Client: The target is a bacterial hemerythrin-like domain-containing protein: MPLIEWDENFSVNIDRIDREHRKLIGLINQLHEAMLEQKAQKAMTAIVTEMVDYAQTHFATEELYMEEFRYPDLDLHRVEHQKFIEKTDELRKRVSQGEFVLSLEVMRFLRDWLKGHILGTDKKYAPFLNENGIT

The starting nanobody, numbered sequentially along its chain, is: EVQLVESGGGLVQPGGSLRLSCAASGFTSDDYIIGWFRQAPGQEREFVAAILTEDDLSDYSDSAEGRFTISRDNAKNTVYLQMNSLKPEDTGVYFCARQGPNEIFGLFEVWGQGTQVTVSS

Predicted complex (target, then binder):
């Protein structure tokens, strides 16, 4: 059973963004599965690396939409994106250098941040972008 | 004020079992990690096992996997470490520690006093 199951409450009614959000949720569910199999430490470097790489691409997509249509809160949204990138990049570096990082800390951070961001901050741009014809 | 109190340590023969308890008081959050760490004389403190209390997710060190089980009792606000098949190298002081949400990775700010576990014939 996945830790986070997609439902329509996650949707921002933009197909490309919803697909990208499903990918990010999938990475969290991969870490959860590795924890249930007691393999999280072995899998964590790869999962965190993929999360950092994909998040950068995903955030760029969101920011391009918001910038193109001049979303009023773009700057505040970018700050959230930058903080996530900084935190996950630091995590990636520590894990890649062989430092012990507890998988439960990583899981708690990713789960809470991503759900809060998708269900809160991203939902705020949805009506604005939808009204400008982005679906 | 957050306090953690360990108990259940003692002297046991190789192959024996002990159950450690970490009783918590003075906090209201359910989204925290309780970890067990141990320290042998002359050694650095090392991770043994941890549990994320909201989800009952757990993780174990390589040395603990298969022999130790971490669990919790929400009604008693207590986390347990069941240690089976104990070996002399498990000897040390066992500490529980707590990390709340939004903590710095790797930083546990609240520590118990420790309980001694000695595995000797």
């Amino acid at each position: 059973m996945p830790l986070i199951e997609w439902d329509e409450n996650f949707s921002v009614n933009i197909d490309r963004i919803d697909r990208e959000h499903r990918k990010l949720i999938g990475l969290i569910n991969q870490l959860h599965e590795a924890m249930l199999e007691q393999k999280a430490q072995k899998a964590m470097t790869a999962i965190v690396t993929e999360m950092v790489d994909y998040a950068q691409t995903h955030f760029a997509t969101e920011e391009l939409y918001m910038e193109e249509f001049r979303y009023p809160d773009l700057d505040l949204h970018r700050v959230e994106h930058q903080k996530f990138i900084e935190k996950t990049d630091e995590l990636r570096k520590r894990v890649s250098q062989g430092e012990f990082v507890l998988s439960l800390e990583v899981m708690r951070f990713l789960r809470d941040w991503l759900k809060g961001h998708i269900l809160g901050t991203d939902k705020k741009y949805a009506p604005f972008l939808n009204e400008n014809g982005i679906t | 004020e957050v306090q953690l109190v360990e108990s259940g340590g003692g002297l046991v023969q190789p192959g024996g079992s002990l159950r450690l308890s970490c009783a918590a008081s003075g906090f209201t959050s359910d989204d925290y990690i309780i970890g067990w760490f141990r320290q042998a004389p002359g050694q650095e403190r090392e991770f043994v096992a941890a549990i994320l209390t909201e989800d009952d997710l757990s993780d174990y060190s390589d040395s603990a996997e298969g022999r130790f089980t971490i669990s919790r009792d929400n009604a008693k606000n207590t986390v347990y470490l069941q240690m089976n098949s104990l070996k002399p190298e498990d000897t040390g002081v066992y500490f529980c520690a707590r990390q709340g949400p939004n903590e710095i990775f790797g930083l546990f700010e609240v520590w118990g006093q420790g309980t001694q576990v000695t595995v000797s014939s």

Consultant: All structures and effects here are computed predictions, assessed at the binding interface, rather than measurements.

Client: Is a nanobody with Leu52 to Asp, Asp55 to Glu, Ser58 to Thr and Ile104 to Pro a stronger or weaker binder?

Consultant: Stronger, by prediction, so it becomes the reference. Asp52 gives up leucine's packing on target Leu104 and Arg108 but brings negative charge near that arginine. Glu55 keeps the salt bridge to target Arg111, while binder Asp31 switches from Arg111 to Arg108. Thr58 and Pro104 only graze the target. Charge matching may help, but no edit is isolated here.

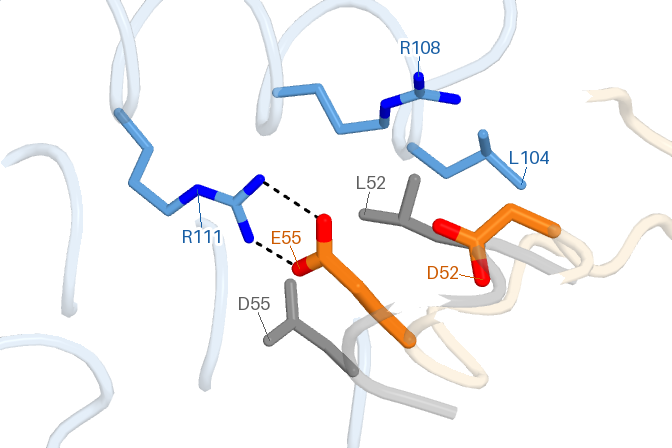
Leu52 to Asp and Asp55 to Glu (old side chains gray, new orange) beside target Leu104, Arg108 and Arg111 (blue). Each close-up shows one of several predicted models, with close polar atoms joined by dashes; a bond that most other predictions lack is treated as absent in the text.

Client: Would you expect Asp31 to Leu, Ile51 to Val, Thr58 to Tyr and Asp59 to Trp to loosen this reference's hold?

Consultant: Yes, greatly, in the prediction, which finds no reliable pose. Plausible costs are Asp31's salt bridge to target Arg108 and Asp59's hydrogen bonds to target Gln41 and Ser103.

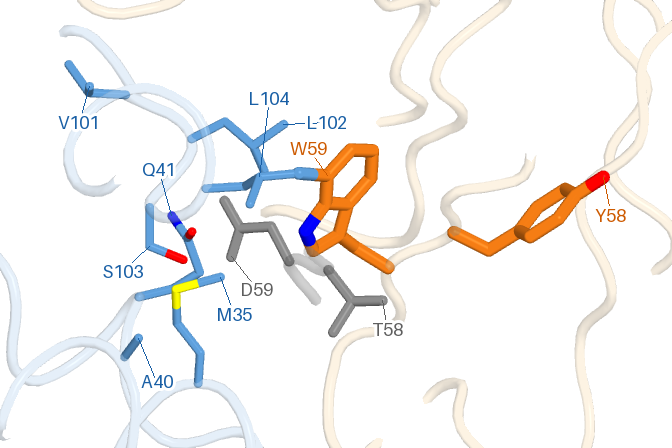
Asp59 to Trp and Thr58 to Tyr near target Met35, Gln41 and Ser103.

Client: With Ile33 to Leu, Ile51 to Leu, Phe105 to Tyr and Gly106 to Ala, would it hold more firmly?

Consultant: No, the modelled hold is far weaker. The pose shifts, and Leu33 loses target Leu102 and Glu105. Phe105 nestles among target Lys87, Leu91, Val101, Glu105, Val106 and Phe109, whereas Tyr105 finds no lasting contact. Its hydroxyl may suit that largely greasy pocket poorly, or Ala106 may distort the loop.

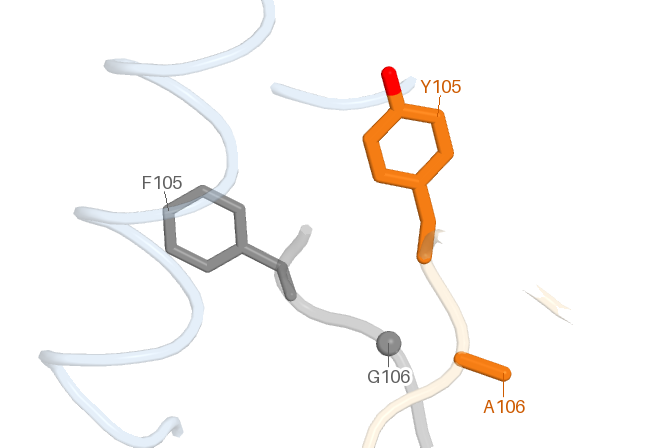
Phe105 to Tyr and Gly106 to Ala, with the old binder laid onto the new pose.

Client: Do Ala50 to Ile, Thr58 to Tyr, Asp59 to Gln and Phe105 to Lys enhance binding?

Consultant: No, predicted binding falls sharply, and the pose is uncertain. Burying a charged lysine in the phenylalanine's pocket is one likely penalty.

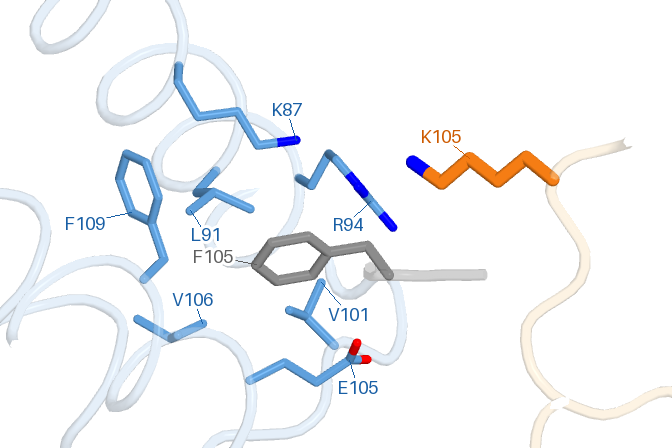
Phe105 to Lys, laid onto the reference pose, near target Leu91, Val106 and Phe109.

Client: Does Pro104 to Asn alone weaken or strengthen binding?

Consultant: It greatly weakens computed binding. Either residue merely brushes target Glu105, so direct contacts don't explain it. Elsewhere, binder Phe105 loses target Val106 and binder Leu57 loses target Met35, though other packing appears. Proline's rigid ring may shape the CDR3 loop that presents Phe105.

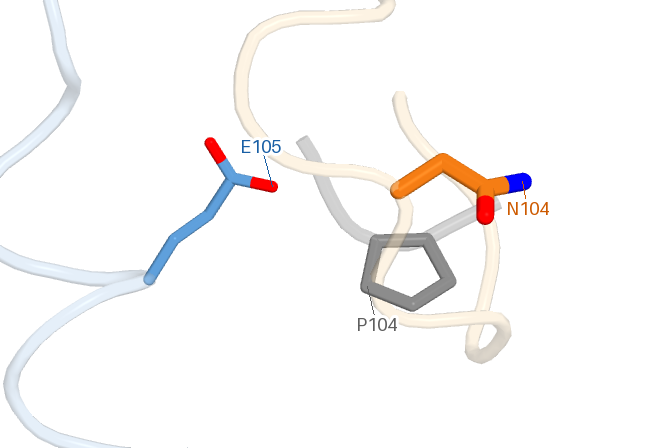
Pro104 to Asn beside target Glu105.

Client: Which describes Ala50 to Ser, Leu57 to Tyr, Asp59 to Ile and Pro104 to Leu: stronger than the reference, or weaker?

Consultant: Far weaker, as modelled, with no dependable pose. Isoleucine cannot reproduce Asp59's side-chain hydrogen bonds, and losing the proline may add to the damage.

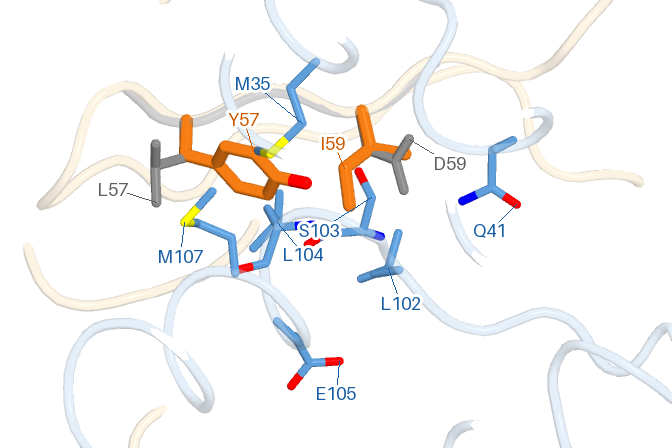
Asp59 to Ile and Leu57 to Tyr, laid onto the reference pose, near target Met35, Gln41 and Ser103.

Client: Would Asp59 to Ser by itself loosen the hold?

Consultant: Yes, the predicted hold loosens severely. Serine still hydrogen-bonds to target Ser103 and gains contacts with target Leu104, but loses target Gln41 and Leu102. Aspartate's reach and charge apparently let it link two stretches of the target that serine cannot span.

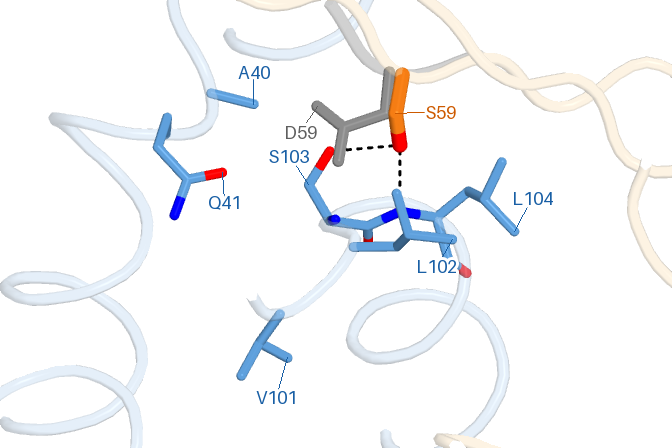
Asp59 to Ser among target Gln41, Leu102, Ser103 and Leu104.

Client: Given Ala50 to Val, Glu55 to Met, Asp59 to Glu and Phe105 to Val, would the binder grip more firmly?

Consultant: No, less firmly, by prediction, and in a shifted pose. Glu59 preserves the hydrogen bonds to target Gln41 and Ser103, and Val50 meets target Leu104. However, Met55 trades the salt bridge with target Arg111 for packing, and Val105 reaches only target Glu105, probably being too small to fill the pocket.

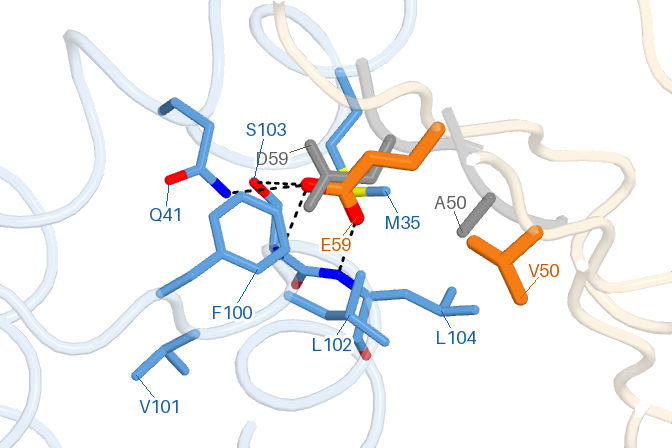
Asp59 to Glu and Ala50 to Val near target Gln41, Ser103 and Leu104.

Client: Does the variant with Asp31 to Gly, Ile33 to Phe, Glu55 to Leu and Leu57 to Arg enhance binding?

Consultant: No, computed binding drops steeply. Positions 31 and 55 lose their salt bridges to target Arg108 and Arg111, although binder Glu54 picks up both. Arg57 hydrogen-bonds to target His32. Removing two acids and adding a positive charge near the target's arginines may outweigh those gains.

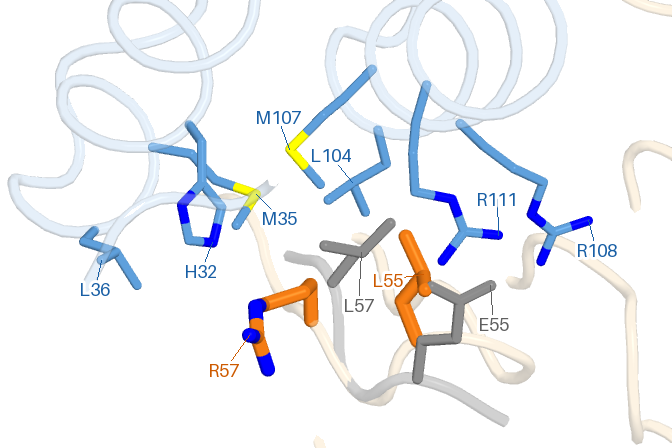
Leu57 to Arg and Glu55 to Leu near target His32, Met35, Arg108 and Arg111.

Client: Do Ala50 to Trp, Ile51 to Tyr, Thr58 to Ile and Phe105 to Gly weaken or strengthen binding?

Consultant: They weaken predicted binding drastically, leaving no trustworthy pose. Glycine has no side chain to put in the pocket, and the new aromatic rings may crowd their surroundings.

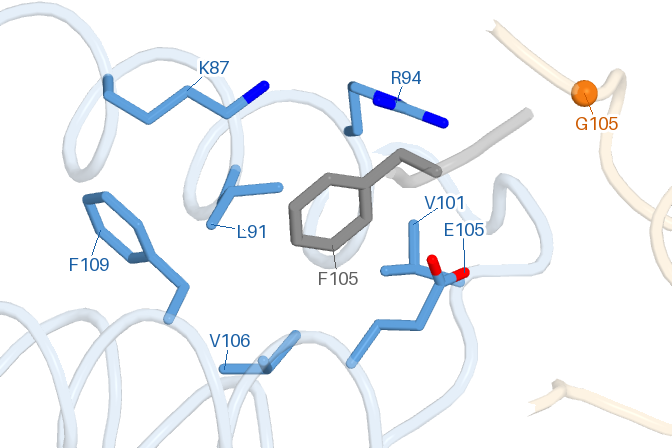
Phe105 to Gly, laid onto the reference pose, near target Leu91, Val101 and Phe109.

Client: Do Glu55 to Gln, Thr58 to Trp, Asp59 to His and Gln99 to His make a stronger binder or a weaker one?

Consultant: A much weaker one, as modelled. The pose moves, neutral Gln55 loses target Arg111, and His59 touches target Leu102 without aspartate's hydrogen bonds. His99, like glutamine, hydrogen-bonds to target Glu105, so the trouble probably lies elsewhere.

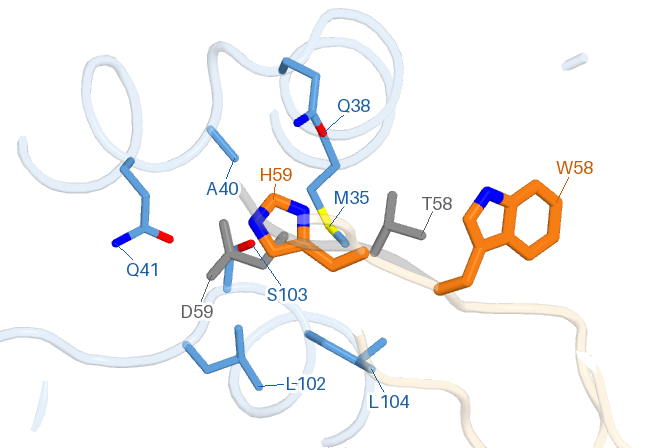
Asp59 to His and Thr58 to Trp near target Met35, Gln41 and Leu102.

Client: Would you expect Gln99 to Lys to loosen the hold?

Consultant: No, it tightens the predicted hold, and this variant becomes the reference. The hydrogen bond to target Glu105 gives way to a salt bridge. Since this is the only edit, pairing opposite charges is the likely reason.

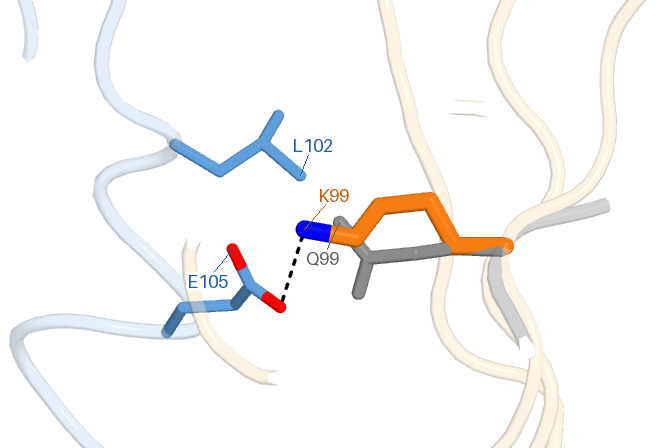
Gln99 to Lys beside target Leu102 and Glu105.

Client: With Ala50 to Leu, Glu54 to Pro, Asp59 to Asn and Pro104 to Ser, would that reference hold more firmly?

Consultant: No, far less firmly, by prediction. Leu50 rests against target Leu102, but Asn59 loses target Gln41 while still bonding to target Ser103. Asparagine matches aspartate's size, hinting that charge matters, though the missing Pro104 and the other edits cloud that reading.

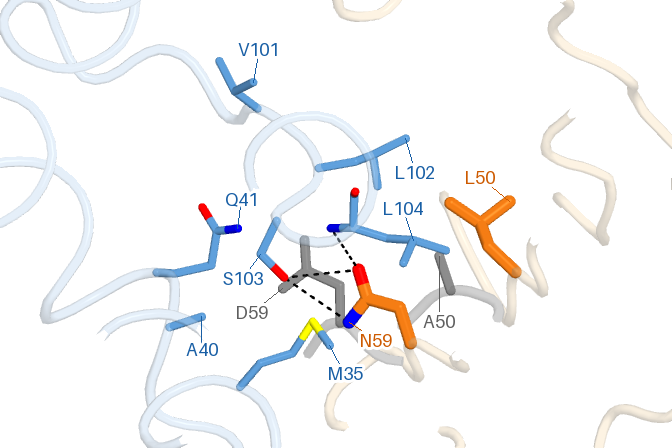
Asp59 to Asn and Ala50 to Leu near target Gln41, Leu102 and Ser103.

Client: Is binding enhanced by Asp52 to Gly, Leu57 to Asp, Lys99 to Ser and Phe105 to Asn?

Consultant: No, modelled binding is greatly reduced. Salt bridges to target Glu105, Arg108 and Arg111 disappear, with Ser99 managing just a hydrogen bond. Asp57 loses target Met35, and Asn105 makes only backbone hydrogen bonds, to target Arg94 and Glu105. Lost charge pairing and lost packing probably both contribute.

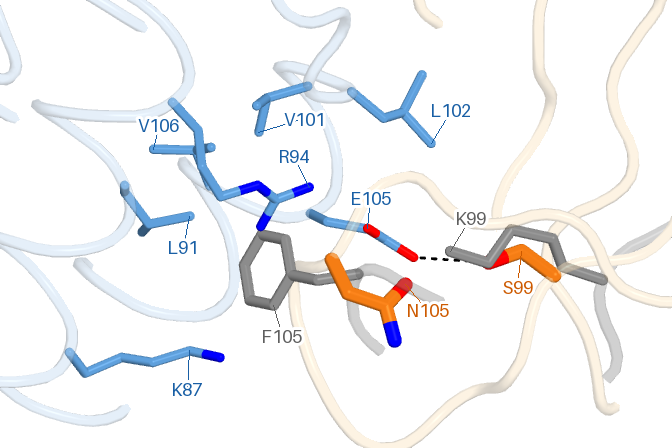
Phe105 to Asn and Lys99 to Ser near target Leu91, Arg94 and Glu105.

Client: Does Glu54 to Ser weaken or strengthen binding?

Consultant: Neither; predicted binding is about steady, so the reference stays. Glu54 only skims target Arg108 and serine makes no persistent contact, suggesting this acid contributes little.

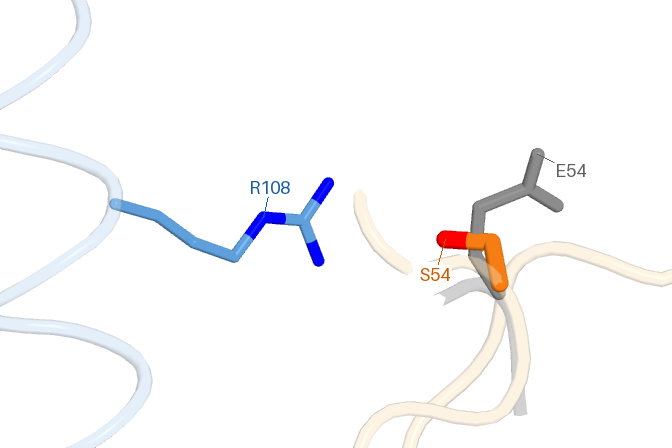
Glu54 to Ser near target Arg108.

Client: Is the variant with Asp31 to Asn, Ile33 to Phe, Leu57 to Trp and Asp59 to Arg stronger or weaker?

Consultant: Far weaker, as computed. In an altered pose, binder Asn31 and Asp52 lack the salt bridges to target Arg108, and Arg59 meets target Lys39 and Met44 instead of Gln41 and Ser103. A long, positive side chain probably fits aspartate's site poorly, though the bulkier rings may also displace the binder.

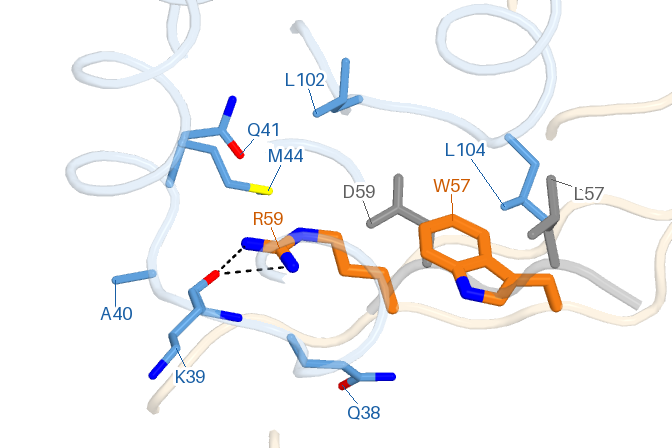
Asp59 to Arg and Leu57 to Trp near target Lys39, Gln41, Met44 and Leu104.

Client: Which design comes out best overall?

Consultant: The one carrying Leu52 to Asp, Asp55 to Glu, Ser58 to Thr, Gln99 to Lys and Ile104 to Pro, predicted to bind far better than the start: EVQLVESGGGLVQPGGSLRLSCAASGFTSDDYIIGWFRQAPGQEREFVAAIDTEEDLTDYSDSAEGRFTISRDNAKNTVYLQMNSLKPEDTGVYFCARKGPNEPFGLFEVWGQGTQVTVSS

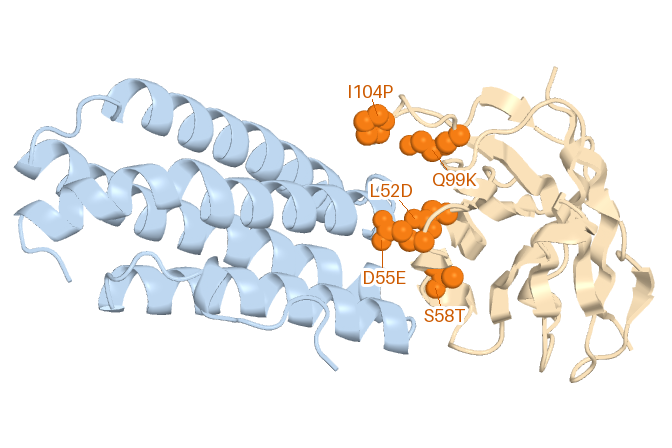
The final complex, target pale blue and binder pale orange, with side chains that differ from the start as orange spheres.

Client: What does this target want from a binder?

Consultant: The predictions favor matched charges around a hydrophobic core. Single edits give the clearest support to binder Lys99 opposite target Glu105, Asp59 linking target Gln41 and Ser103, and Pro104, probably for loop shape.

Combined edits suggest keeping binder Phe105 in the pocket around target Leu91, Val106 and Phe109, and acids at binder positions 31, 52 and 55 facing target Arg108 and Arg111. Nonpolar binder residues Ile33, Phe37, Phe47 and Phe108 together cover target Phe100, Leu102 and Leu104, while binder Leu57 lies against target Met35. Binder position 54 tolerates serine.

The predictions disfavor replacing Asp59 or Pro104 and, less certainly, putting small or polar side chains at 105 or removing the acids that pair with the target's arginines.